# A nanobody against a uracil-DNA glycosylase-like domain

The nanobody covers a patch made of a helix, the loop and strand that follow it, and a second loop nearby. This surface belongs to a uracil-DNA glycosylase-like domain-containing protein. Every structure here, like every gain, loss or tie, is a computed estimate rather than a measurement.

Target: MGSAADLDAFIGRLAAVEPGPACTNFFDYSMPENAVRRANLRLYLSEMLDRSPEVLLVGEAPGFRGMRITGVPFTNRTMFEGPPNSFGLFGAGKGYILPSDAARVPAEPTATVMWQVLAELEFLPLLWSAFPWHPHLPGQPGTNRTPRPAETALGTTFWQALVELFAIRRLVAVGNVAHRSLMQAGLDVPKVRHPSHGGRTGFRQGLQDLLPK

Starting nanobody: QVQLVESGGGSVQAGGSLRLSCAASGQTSSLLDFGWFRQAPGKEREGVAALRLLGGRTYYADSVKGRFTVSLDNAKNTVYLQMNSLKPEDTALYYCAASRLIVYEPFDPSEYDYWGQGTQVTVSA

Folding the sequences together gives this model.
């Protein structure tokens, strides 16, 4: 479906967006660490093309301890340092690079919970966010903020492009913000509880209910 | 879990128009794509028109382009097929189909999970 040139075009468009005030485009060309994030994302998407995922799992937005640092949805720094996970993704020696600012940031715990649940269910979706840039409080890039509806609207063409690139068959929203964003694009898709803040059990059960028996 | 019921078929003279309806009921929020198919006596079922909910994209067989229009009324969970400039060759049993998955071969019947009973369209010369 997608090609290496298609991934480069996708990432180039992603990097070119000005996401608005109190949002950081951590893929843009303003600093050298962003080139590392673009390369990590390209590697993730390239590996996932070989996996032919049928499901796109859409979260809310990157957090400052996770994708904001790594460039890869629902990952944290520790996932690039250890062994690959049970799907053979990430880990030291797979070509993912920790940006120079990663050492100053604690590991994002939601990513760990997410991948534990996916491994338990033996389920490998493509991961993405409704707003694929980092929303934060004004002047405080070390914070997270819920993206506004106008902000998530900027991300619509990007998750739609991933549907086409990967020939995605189903979309699943993680949490209310992602669900509302997909609804605004005319899709009433399944919603599962976000795994953060004690949400692990609800997240696992929601995904399990959607899988073939 | 999902039921599709076609209506609006009937007899019409060549050059006339009909509007078919496909009312969806049950767990309709899980549906992503719809298709219209037809089958004439002694022929294989063929795709006529399709609608993908993501982006509202529509597809038409070459034999009906410019004459047929597929549309959706979200409030009524109803898909329509507007058929204009009808020809005797359009005579067939028309079926509505739906899928829980995004369909990438819109005129392949195996892509669709749910089917209606069909509604007859007869076009006289």
């Amino acid at each position: 479906m997608g090609s290496a040139a298609d991934l480069d075009a996708f990432i180039g468009r992603l990097a070119a967006v000005e996401p608005g005030p109190a949002c950081t485009n951590f893929f843009d060309y303003s600093m050298p660490e962003n080139a590392v994030r673009r390369a990590n994302l390209r590697l993730y998407l390239s590996e996932m093309l070989d996996r032919s995922p049928e499901v796109l799992l859409v979260g809310e937005a990157p957090g400052f301890r996770g994708m904001r640092i790594t460039g890869v949805p629902f990952t944290n720094r520790t996932m690039f340092e250890g062994p690959p996970n049970s799907f053979g993704l990430f880990g030291a020696g797979k070509g993912y690079i920790l940006p120079s600012d990663a050492a100053r940031v604690p590991a994002e715990p939601t990513a760990t919970v997410m991948w534990q649940v996916l491994a338990e269910l033996e389920f490998l979706p493509l991961l993405w966010s409704a707003f694929p840039w980092h929303p934060h409080l004004p002047g405080q890039p070390g914070t997270n903020r819920t993206p506004r509806p106008a902000e998530t609207a900027l991300g619509t063409t990007f998750w739609q492009a991933l549907v086409e690139l990967f020939a995605i068959r189903r979309l699943v929203a993680v949490g209310n913000v992602a669900h509302r964003s997909l609804m605004q694009a005319g899709l009433d898709v399944p919603k599962v509880r976000h795994p953060s803040h004690g949400g692990r059990t609800g997240f696992r059960q929601g995904l399990q209910d959607l899988l073939p028996k | 879990q999902v039921q599709l019921v076609e209506s609006g078929g009937g007899s019409v003279q060549a050059g006339g128009s009909l509007r078919l309806s496909c009312a969806a009921s049950g767990q309709t929020s899980s549906l992503l794509d719809f298709g219209w198919f037809r089958q004439a006596p002694g022929k294989e079922r063929e795709g006529v028109a399709a609608l993908r909910l993501l982006g509202g994209r529509t597809y038409y067989a070459d034999s009906v382009k410019g004459r047929f229009t597929v549309s959706l009324d979200n409030a009524k969970n109803t898909v329509y097929l507007q058929m204009n400039s009808l020809k005797p060759e359009d005579t067939a049993l028309y079926y509505c189909a739906a899928s829980r998955l995004i369909v990438y071969e819109p005129f392949d019947p195996s892509e669709y999970d749910y089917w209606g009973q069909g509604t007859q369209v007869t076009v006289s010369a």

Numbering is sequential along each chain, with no antibody scheme. Residues numbered 159 and above are the target's, and the rest are the binder's unless stated. Each variant is built on and compared with the baseline, the best design so far.

## The CDR2 and CDR3 contacts

Problem: What follows from isoleucine in place of Leu54 in CDR2, with tyrosine in place of Leu101 in CDR3?

Solution: Predicted binding is about the same, so the baseline stays. Leu54 rests against Trp159, Gln160, Val163 and Leu187; isoleucine trades Trp159 and Val163 for Leu171. Tyrosine keeps Leu101's contacts with Arg169 and Arg170.

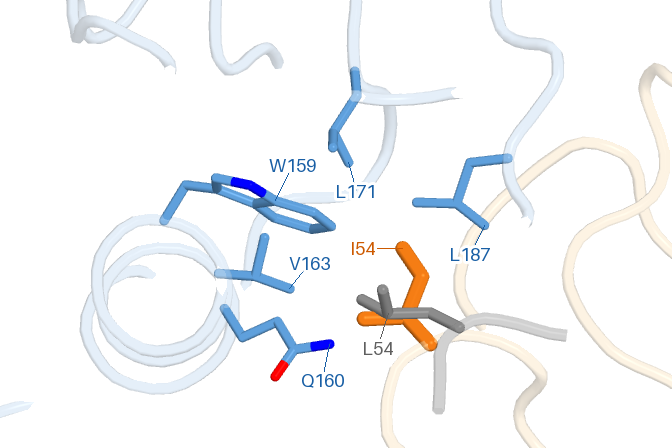
Isoleucine (orange) in place of Leu54 (gray), with the target's Trp159, Gln160, Val163, Leu171 and Leu187 (blue). Dashes in these pictures mark polar contacts in a single prediction; the text follows the consensus of the predictions, so the two can differ.

Problem: How about isoleucine in place of Leu53 and lysine in place of Tyr104?

Solution: The variant is far less likely to bind, by the model, and has no reliable pose. Leu53 only grazes Leu187, whereas Tyr104 lies against Ala167, Ile168 and Arg169 and hydrogen-bonds to the backbone of Val163 and Ile168. That makes the tyrosine swap the likelier cause.

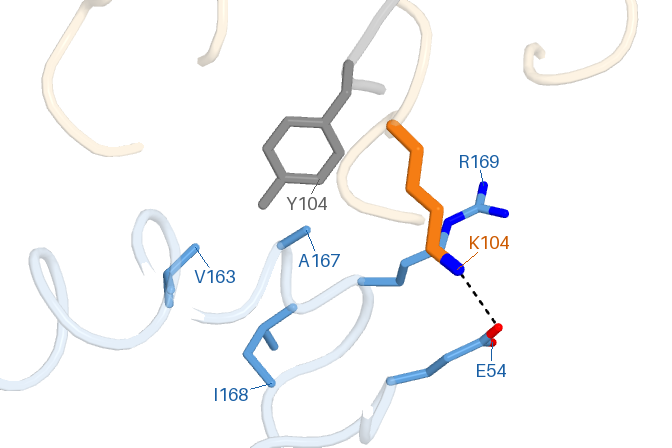
Lysine in place of Tyr104, with the target's Glu54, Val163 and Ala167 to Arg169.

Problem: What does alanine in place of Gly55 do?

Solution: Predicted binding hardly moves, and the glycine stays. It has no lasting target contact, and the added methyl merely brushes Gln160.

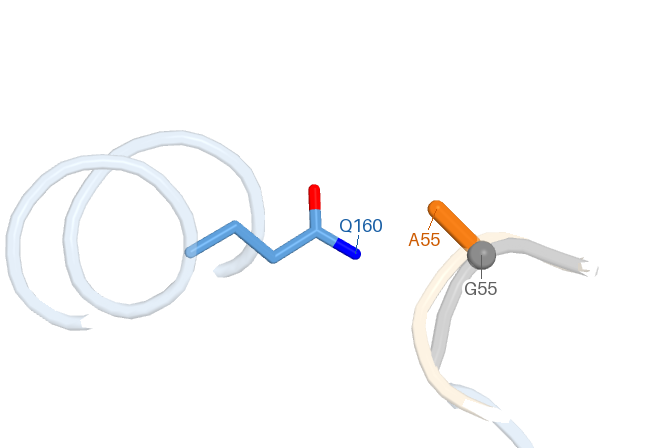
Alanine in place of Gly55, with Gln160.

Problem: What about tyrosine in place of Val103 and aspartate in place of Tyr104?

Solution: The pair is predicted to impair binding severely, leaving no dependable pose. Val103 only skims Arg169. Short, charged aspartate probably cannot reproduce Tyr104's reach and packing, though the bulk added at 103 may also matter.

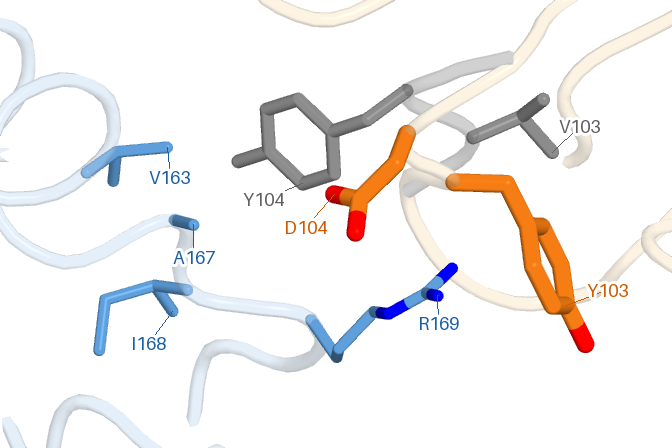
Aspartate in place of Tyr104 and tyrosine in place of Val103, overlaid on the baseline's pose, with Val163 and Ala167 to Arg169.

Problem: How does tryptophan in place of Leu54 fare, with glutamate in place of Val103?

Solution: Binding is far less likely, by the model, which settles on no pose. Tryptophan may crowd the largely hydrophobic site that leucine occupies, but the glutamate's share is unknown.

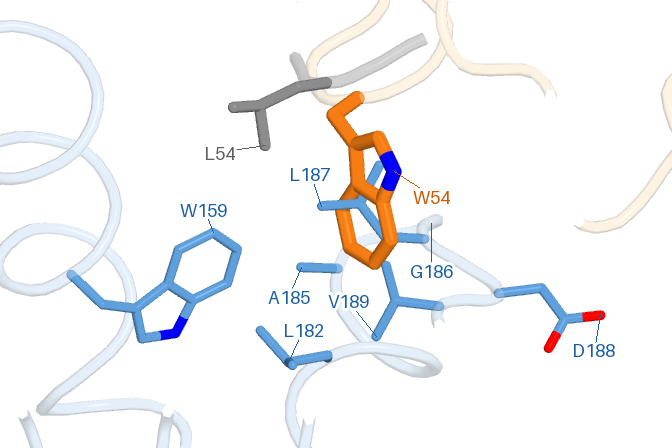
Tryptophan in place of Leu54, overlaid on the baseline's pose, with Trp159, Leu182 and Ala185 to Val189.

Problem: And valine in place of Leu54, alone?

Solution: This swap is predicted to improve binding greatly and becomes the baseline. Valine keeps Val163 and Leu187 while giving up Trp159 and Gln160. The gain despite lost contacts suggests that a smaller hydrophobic side chain simply fits better.

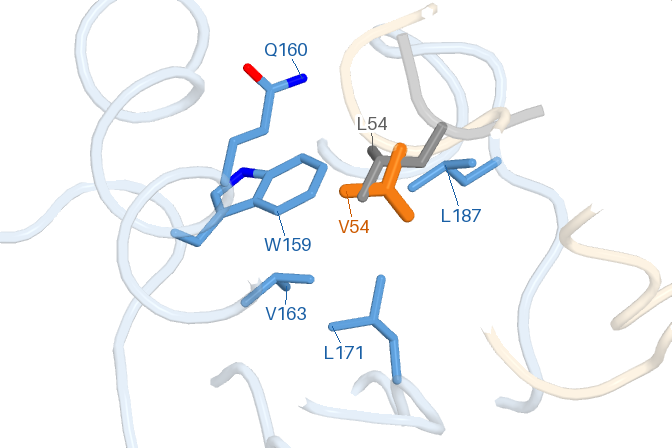
Valine in place of Leu54, with Trp159, Gln160, Val163, Leu171 and Leu187.

Problem: What comes of lysine in place of Leu101 and glycine in place of Ile102?

Solution: The variant is much less likely to bind, by the model, and its pose is uncertain. Ile102 lies against Arg169 and hydrogen-bonds to it through the main chain. Glycine may loosen that arrangement, while lysine brings positive charge toward Arg169 and Arg170.

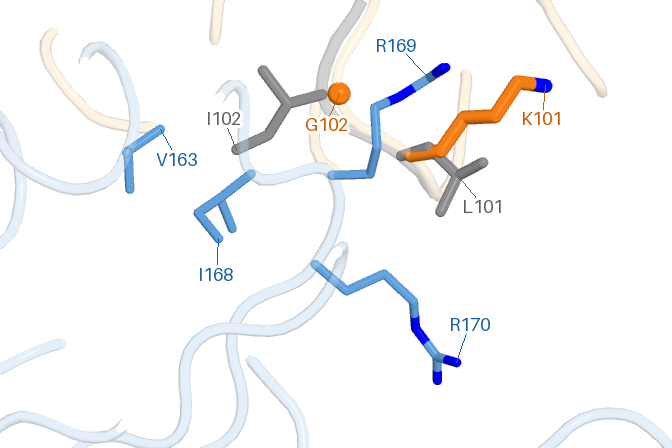
Lysine in place of Leu101 and glycine in place of Ile102, overlaid on the baseline's pose, with Val163 and Ile168 to Arg170.

Problem: What happens with lysine in place of Leu53 and alanine in place of Gly55?

Solution: Together they are predicted to improve binding, and both carry forward. Lysine lies against Leu187 as leucine does, presumably through its hydrocarbon stem. Ala55 presses on Gln160, which glycine only grazes, and Val54 now reaches it too. Alanine alone was neutral on an earlier baseline, so the credit cannot be divided.

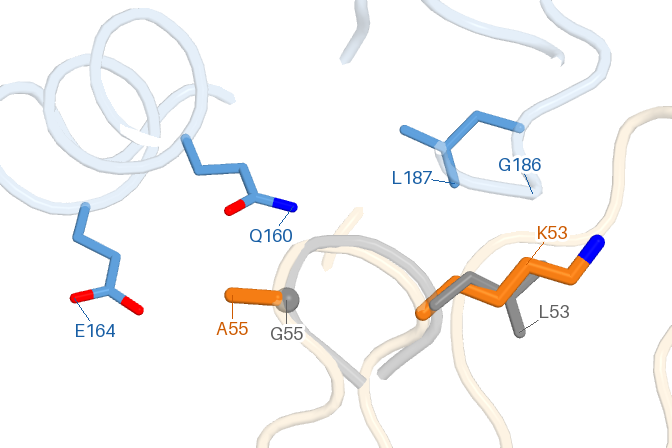
Lysine in place of Leu53 and alanine in place of Gly55, with Gln160, Glu164, Gly186 and Leu187.

Problem: What about lysine in place of Arg52 and tryptophan in place of Tyr104?

Solution: Predicted binding drops sharply. Lysine loses Arg52's faint contact with Glu164. Tryptophan still makes backbone hydrogen bonds, now to Ala167 and Ile168, but leaves Arg169 for Glu164. Val54 gains a hydrogen bond to Gln160 and contact with Leu171, yet Val54 and Ala55 stop packing against Gln160, and Arg57's salt bridge to Glu164 breaks. The larger ring may unsettle CDR2.

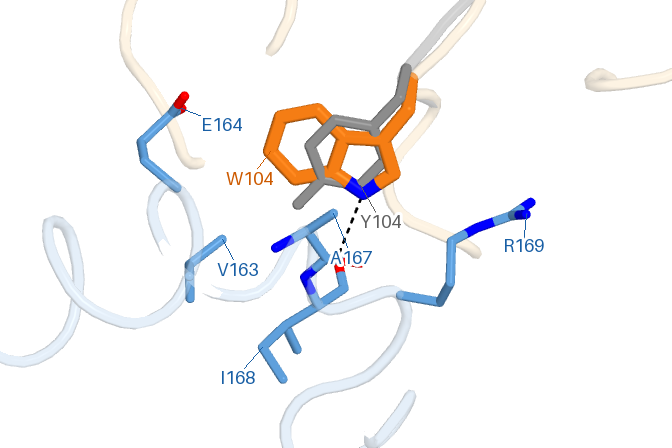
Tryptophan in place of Tyr104, with Val163, Glu164 and Ala167 to Arg169.

## CDR1 and CDR2

Problem: What follows from alanine in place of Thr28 in CDR1 and serine in place of Gly56 in CDR2?

Solution: The variant is more likely to bind, by the model, and becomes the baseline. Neither position holds a target contact before or after, but Ser29 gains a hydrogen bond to Asp188. The effect is probably indirect, through loop shape.

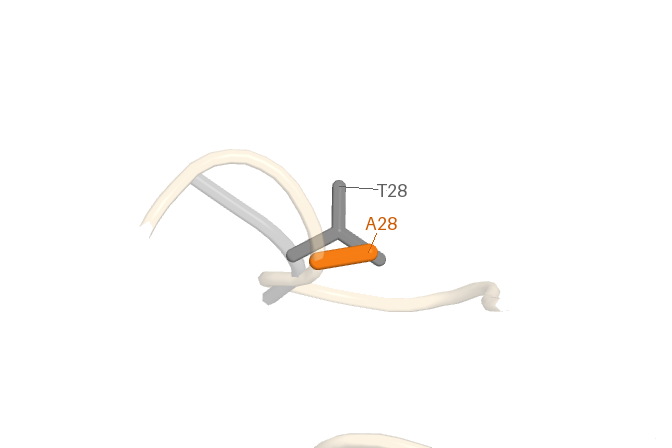
Alanine in place of Thr28, with no target residue near enough to draw.

Problem: How about tyrosine in place of Phe34 and leucine in place of Val54?

Solution: These swaps are predicted to impair binding heavily. Position 34 stays off the target either way. Leucine regains Trp159 but loses Leu187, consistent with valine's earlier advantage, although the tyrosine may contribute.

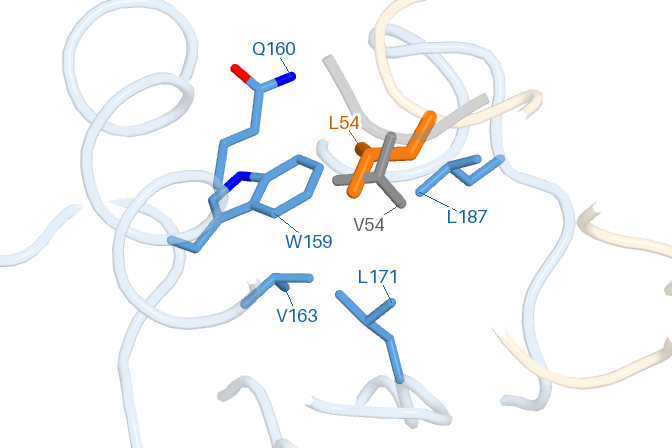
Leucine in place of Val54, with Trp159, Gln160, Val163, Leu171 and Leu187.

## CDR3 along the target's loop

Problem: What do methionine in place of Leu101 and phenylalanine in place of Tyr104 do?

Solution: Binding is about equally likely, by the model, so neither is adopted. Methionine keeps Arg169 and Arg170. Phenylalanine, lacking the hydroxyl, loses the hydrogen bonds but retains the packing and adds Val163. Ile102 gains Val163 and Leu171, perhaps compensating.

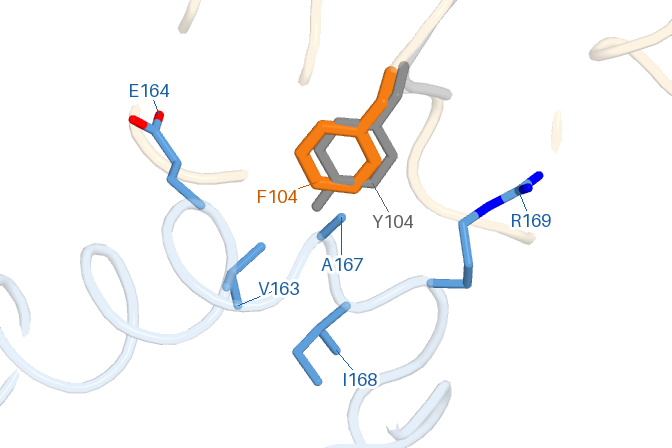
Phenylalanine in place of Tyr104, with Val163, Glu164 and Ala167 to Arg169.

Problem: And asparagine in place of Tyr104?

Solution: This single swap is predicted to impair binding. The hydrogen bonds vanish, and asparagine only brushes Ala167, Ile168 and Arg169. A small polar group apparently cannot replace the ring.

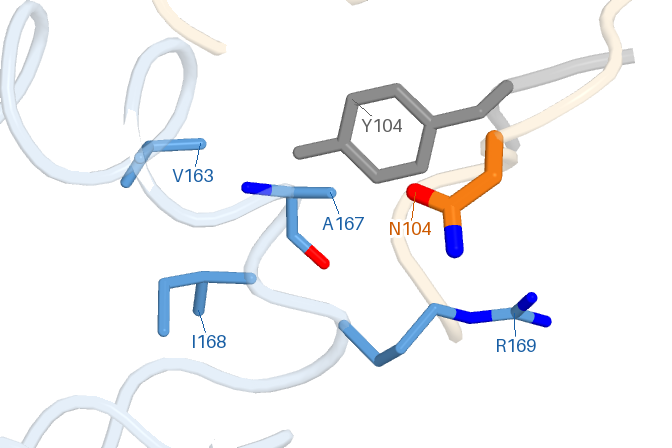
Asparagine in place of Tyr104, with Val163 and Ala167 to Arg169.

Problem: What about valine in place of Ile102 and arginine in place of Tyr104?

Solution: The model makes binding far less likely. Valine preserves the hydrogen bonds to Arg169 and adds Val163. Arginine bonds to Ala167's backbone but loses Ile168 and sets its charge beside Arg169. That repulsion may outweigh a new salt bridge from Arg52 to Glu164.

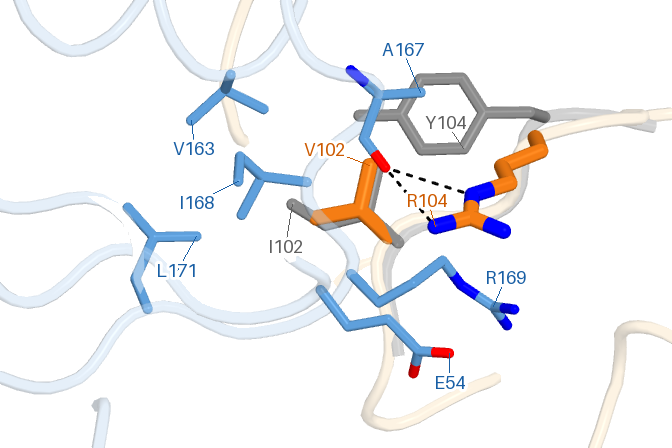
Arginine in place of Tyr104 and valine in place of Ile102, with the target's Glu54, Val163, Ala167 to Arg169 and Leu171.

## Around Glu164 and Arg169

Problem: What comes of alanine in place of Ser30 and glutamate in place of Arg52?

Solution: Predicted binding falls steeply, and the nanobody docks differently. The old residues graze Asp188 and Glu164, respectively. Now Ala30's backbone bonds to Arg170, and Glu52 forms a salt bridge with Arg169. The reversed charge may draw the binder into a poorer pose.

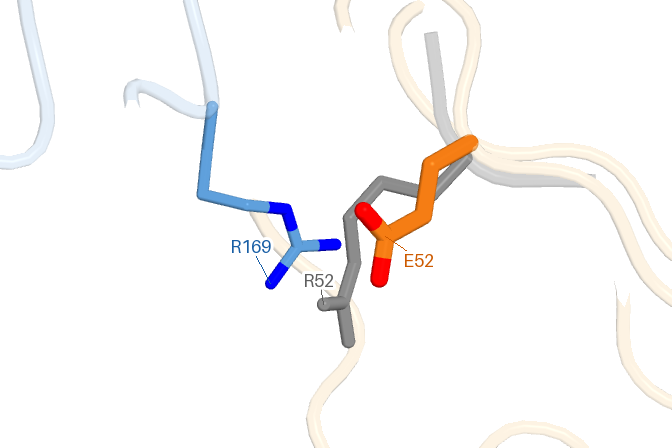
Glutamate in place of Arg52, with Arg169 and the baseline binder overlaid on the variant's pose.

Problem: How do alanine in place of Leu32 and serine in place of Arg57 fare?

Solution: They are predicted to impair binding greatly. Leu32's light contacts with Arg169 and Leu187 disappear, as does Arg57's salt bridge to Glu164, and Val54 leaves Gln160. Arg52 takes over the bridge, apparently without making up the losses.

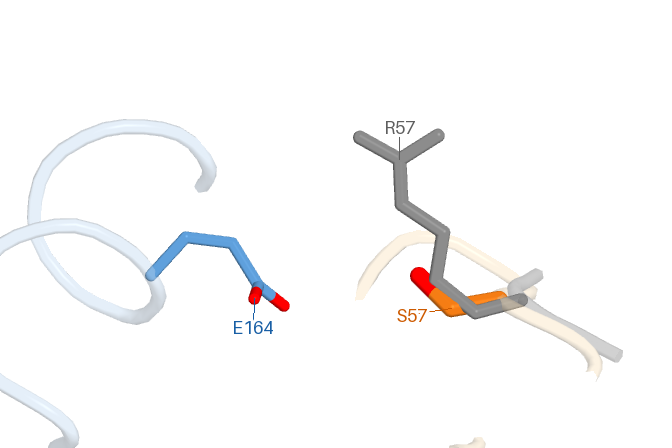
Serine in place of Arg57, with Glu164.

Problem: What happens with leucine in place of Ile102 and phenylalanine in place of Tyr104?

Solution: The variant is far less likely to bind, by the model. Leucine keeps the bonds to Arg169 and adds Val163 and Ile168, and Arg52 bridges to Glu164. Phenylalanine, however, retains only Ala167. Since it was tolerated alongside Ile102 and Met101, leucine may be displacing a ring that has no hydroxyl to anchor it.

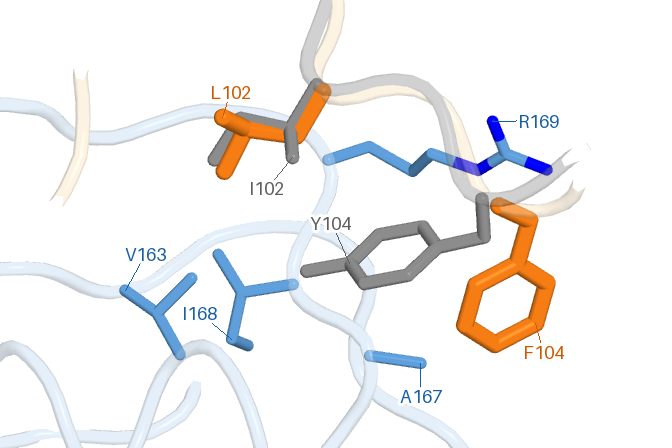
Phenylalanine in place of Tyr104 and leucine in place of Ile102, with Val163 and Ala167 to Arg169.

## The whole interface

The best design carries Ala28, Lys53, Val54, Ala55 and Ser56. It is far more likely to bind than the start, by the model, and its interface is predicted with confidence.

Final nanobody: QVQLVESGGGSVQAGGSLRLSCAASGQASSLLDFGWFRQAPGKEREGVAALRKVASRTYYADSVKGRFTVSLDNAKNTVYLQMNSLKPEDTALYYCAASRLIVYEPFDPSEYDYWGQGTQVTVSA

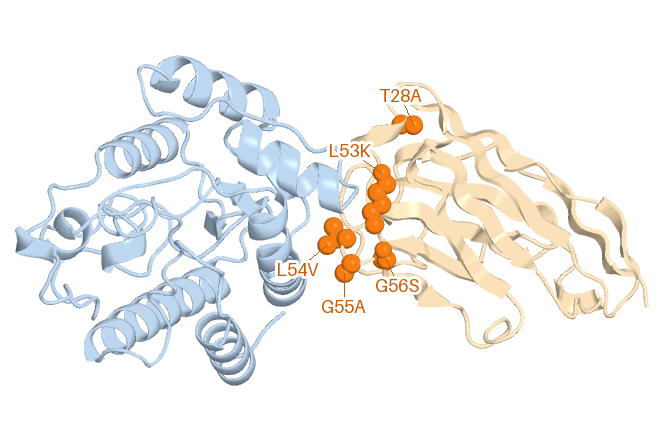
The final complex, with the target pale blue, the binder pale orange and the changed side chains as orange spheres.

In CDR2, the predictions favor a small hydrophobic valine at 54, against Gln160, Val163 and Leu187, with Lys53 on Leu187 and Arg57 paired with Glu164. In CDR3, they favor an aromatic ring at 104, with tyrosine also bonding to the target's backbone. Arg169 is held by Ile102's main chain, Glu111's salt bridge and an uncharged side chain at 101, where leucine, methionine and tyrosine all pack. At the edge, Ser29 bonds to Asp188 and framework Asn74 to Gly186's backbone.

The predictions disfavor leucine at 54 and asparagine at 104. On the weaker evidence of paired swaps, they also argue against tryptophan at either position, charge at 104, lysine at 101, and replacing Ile102, Arg52 or Arg57.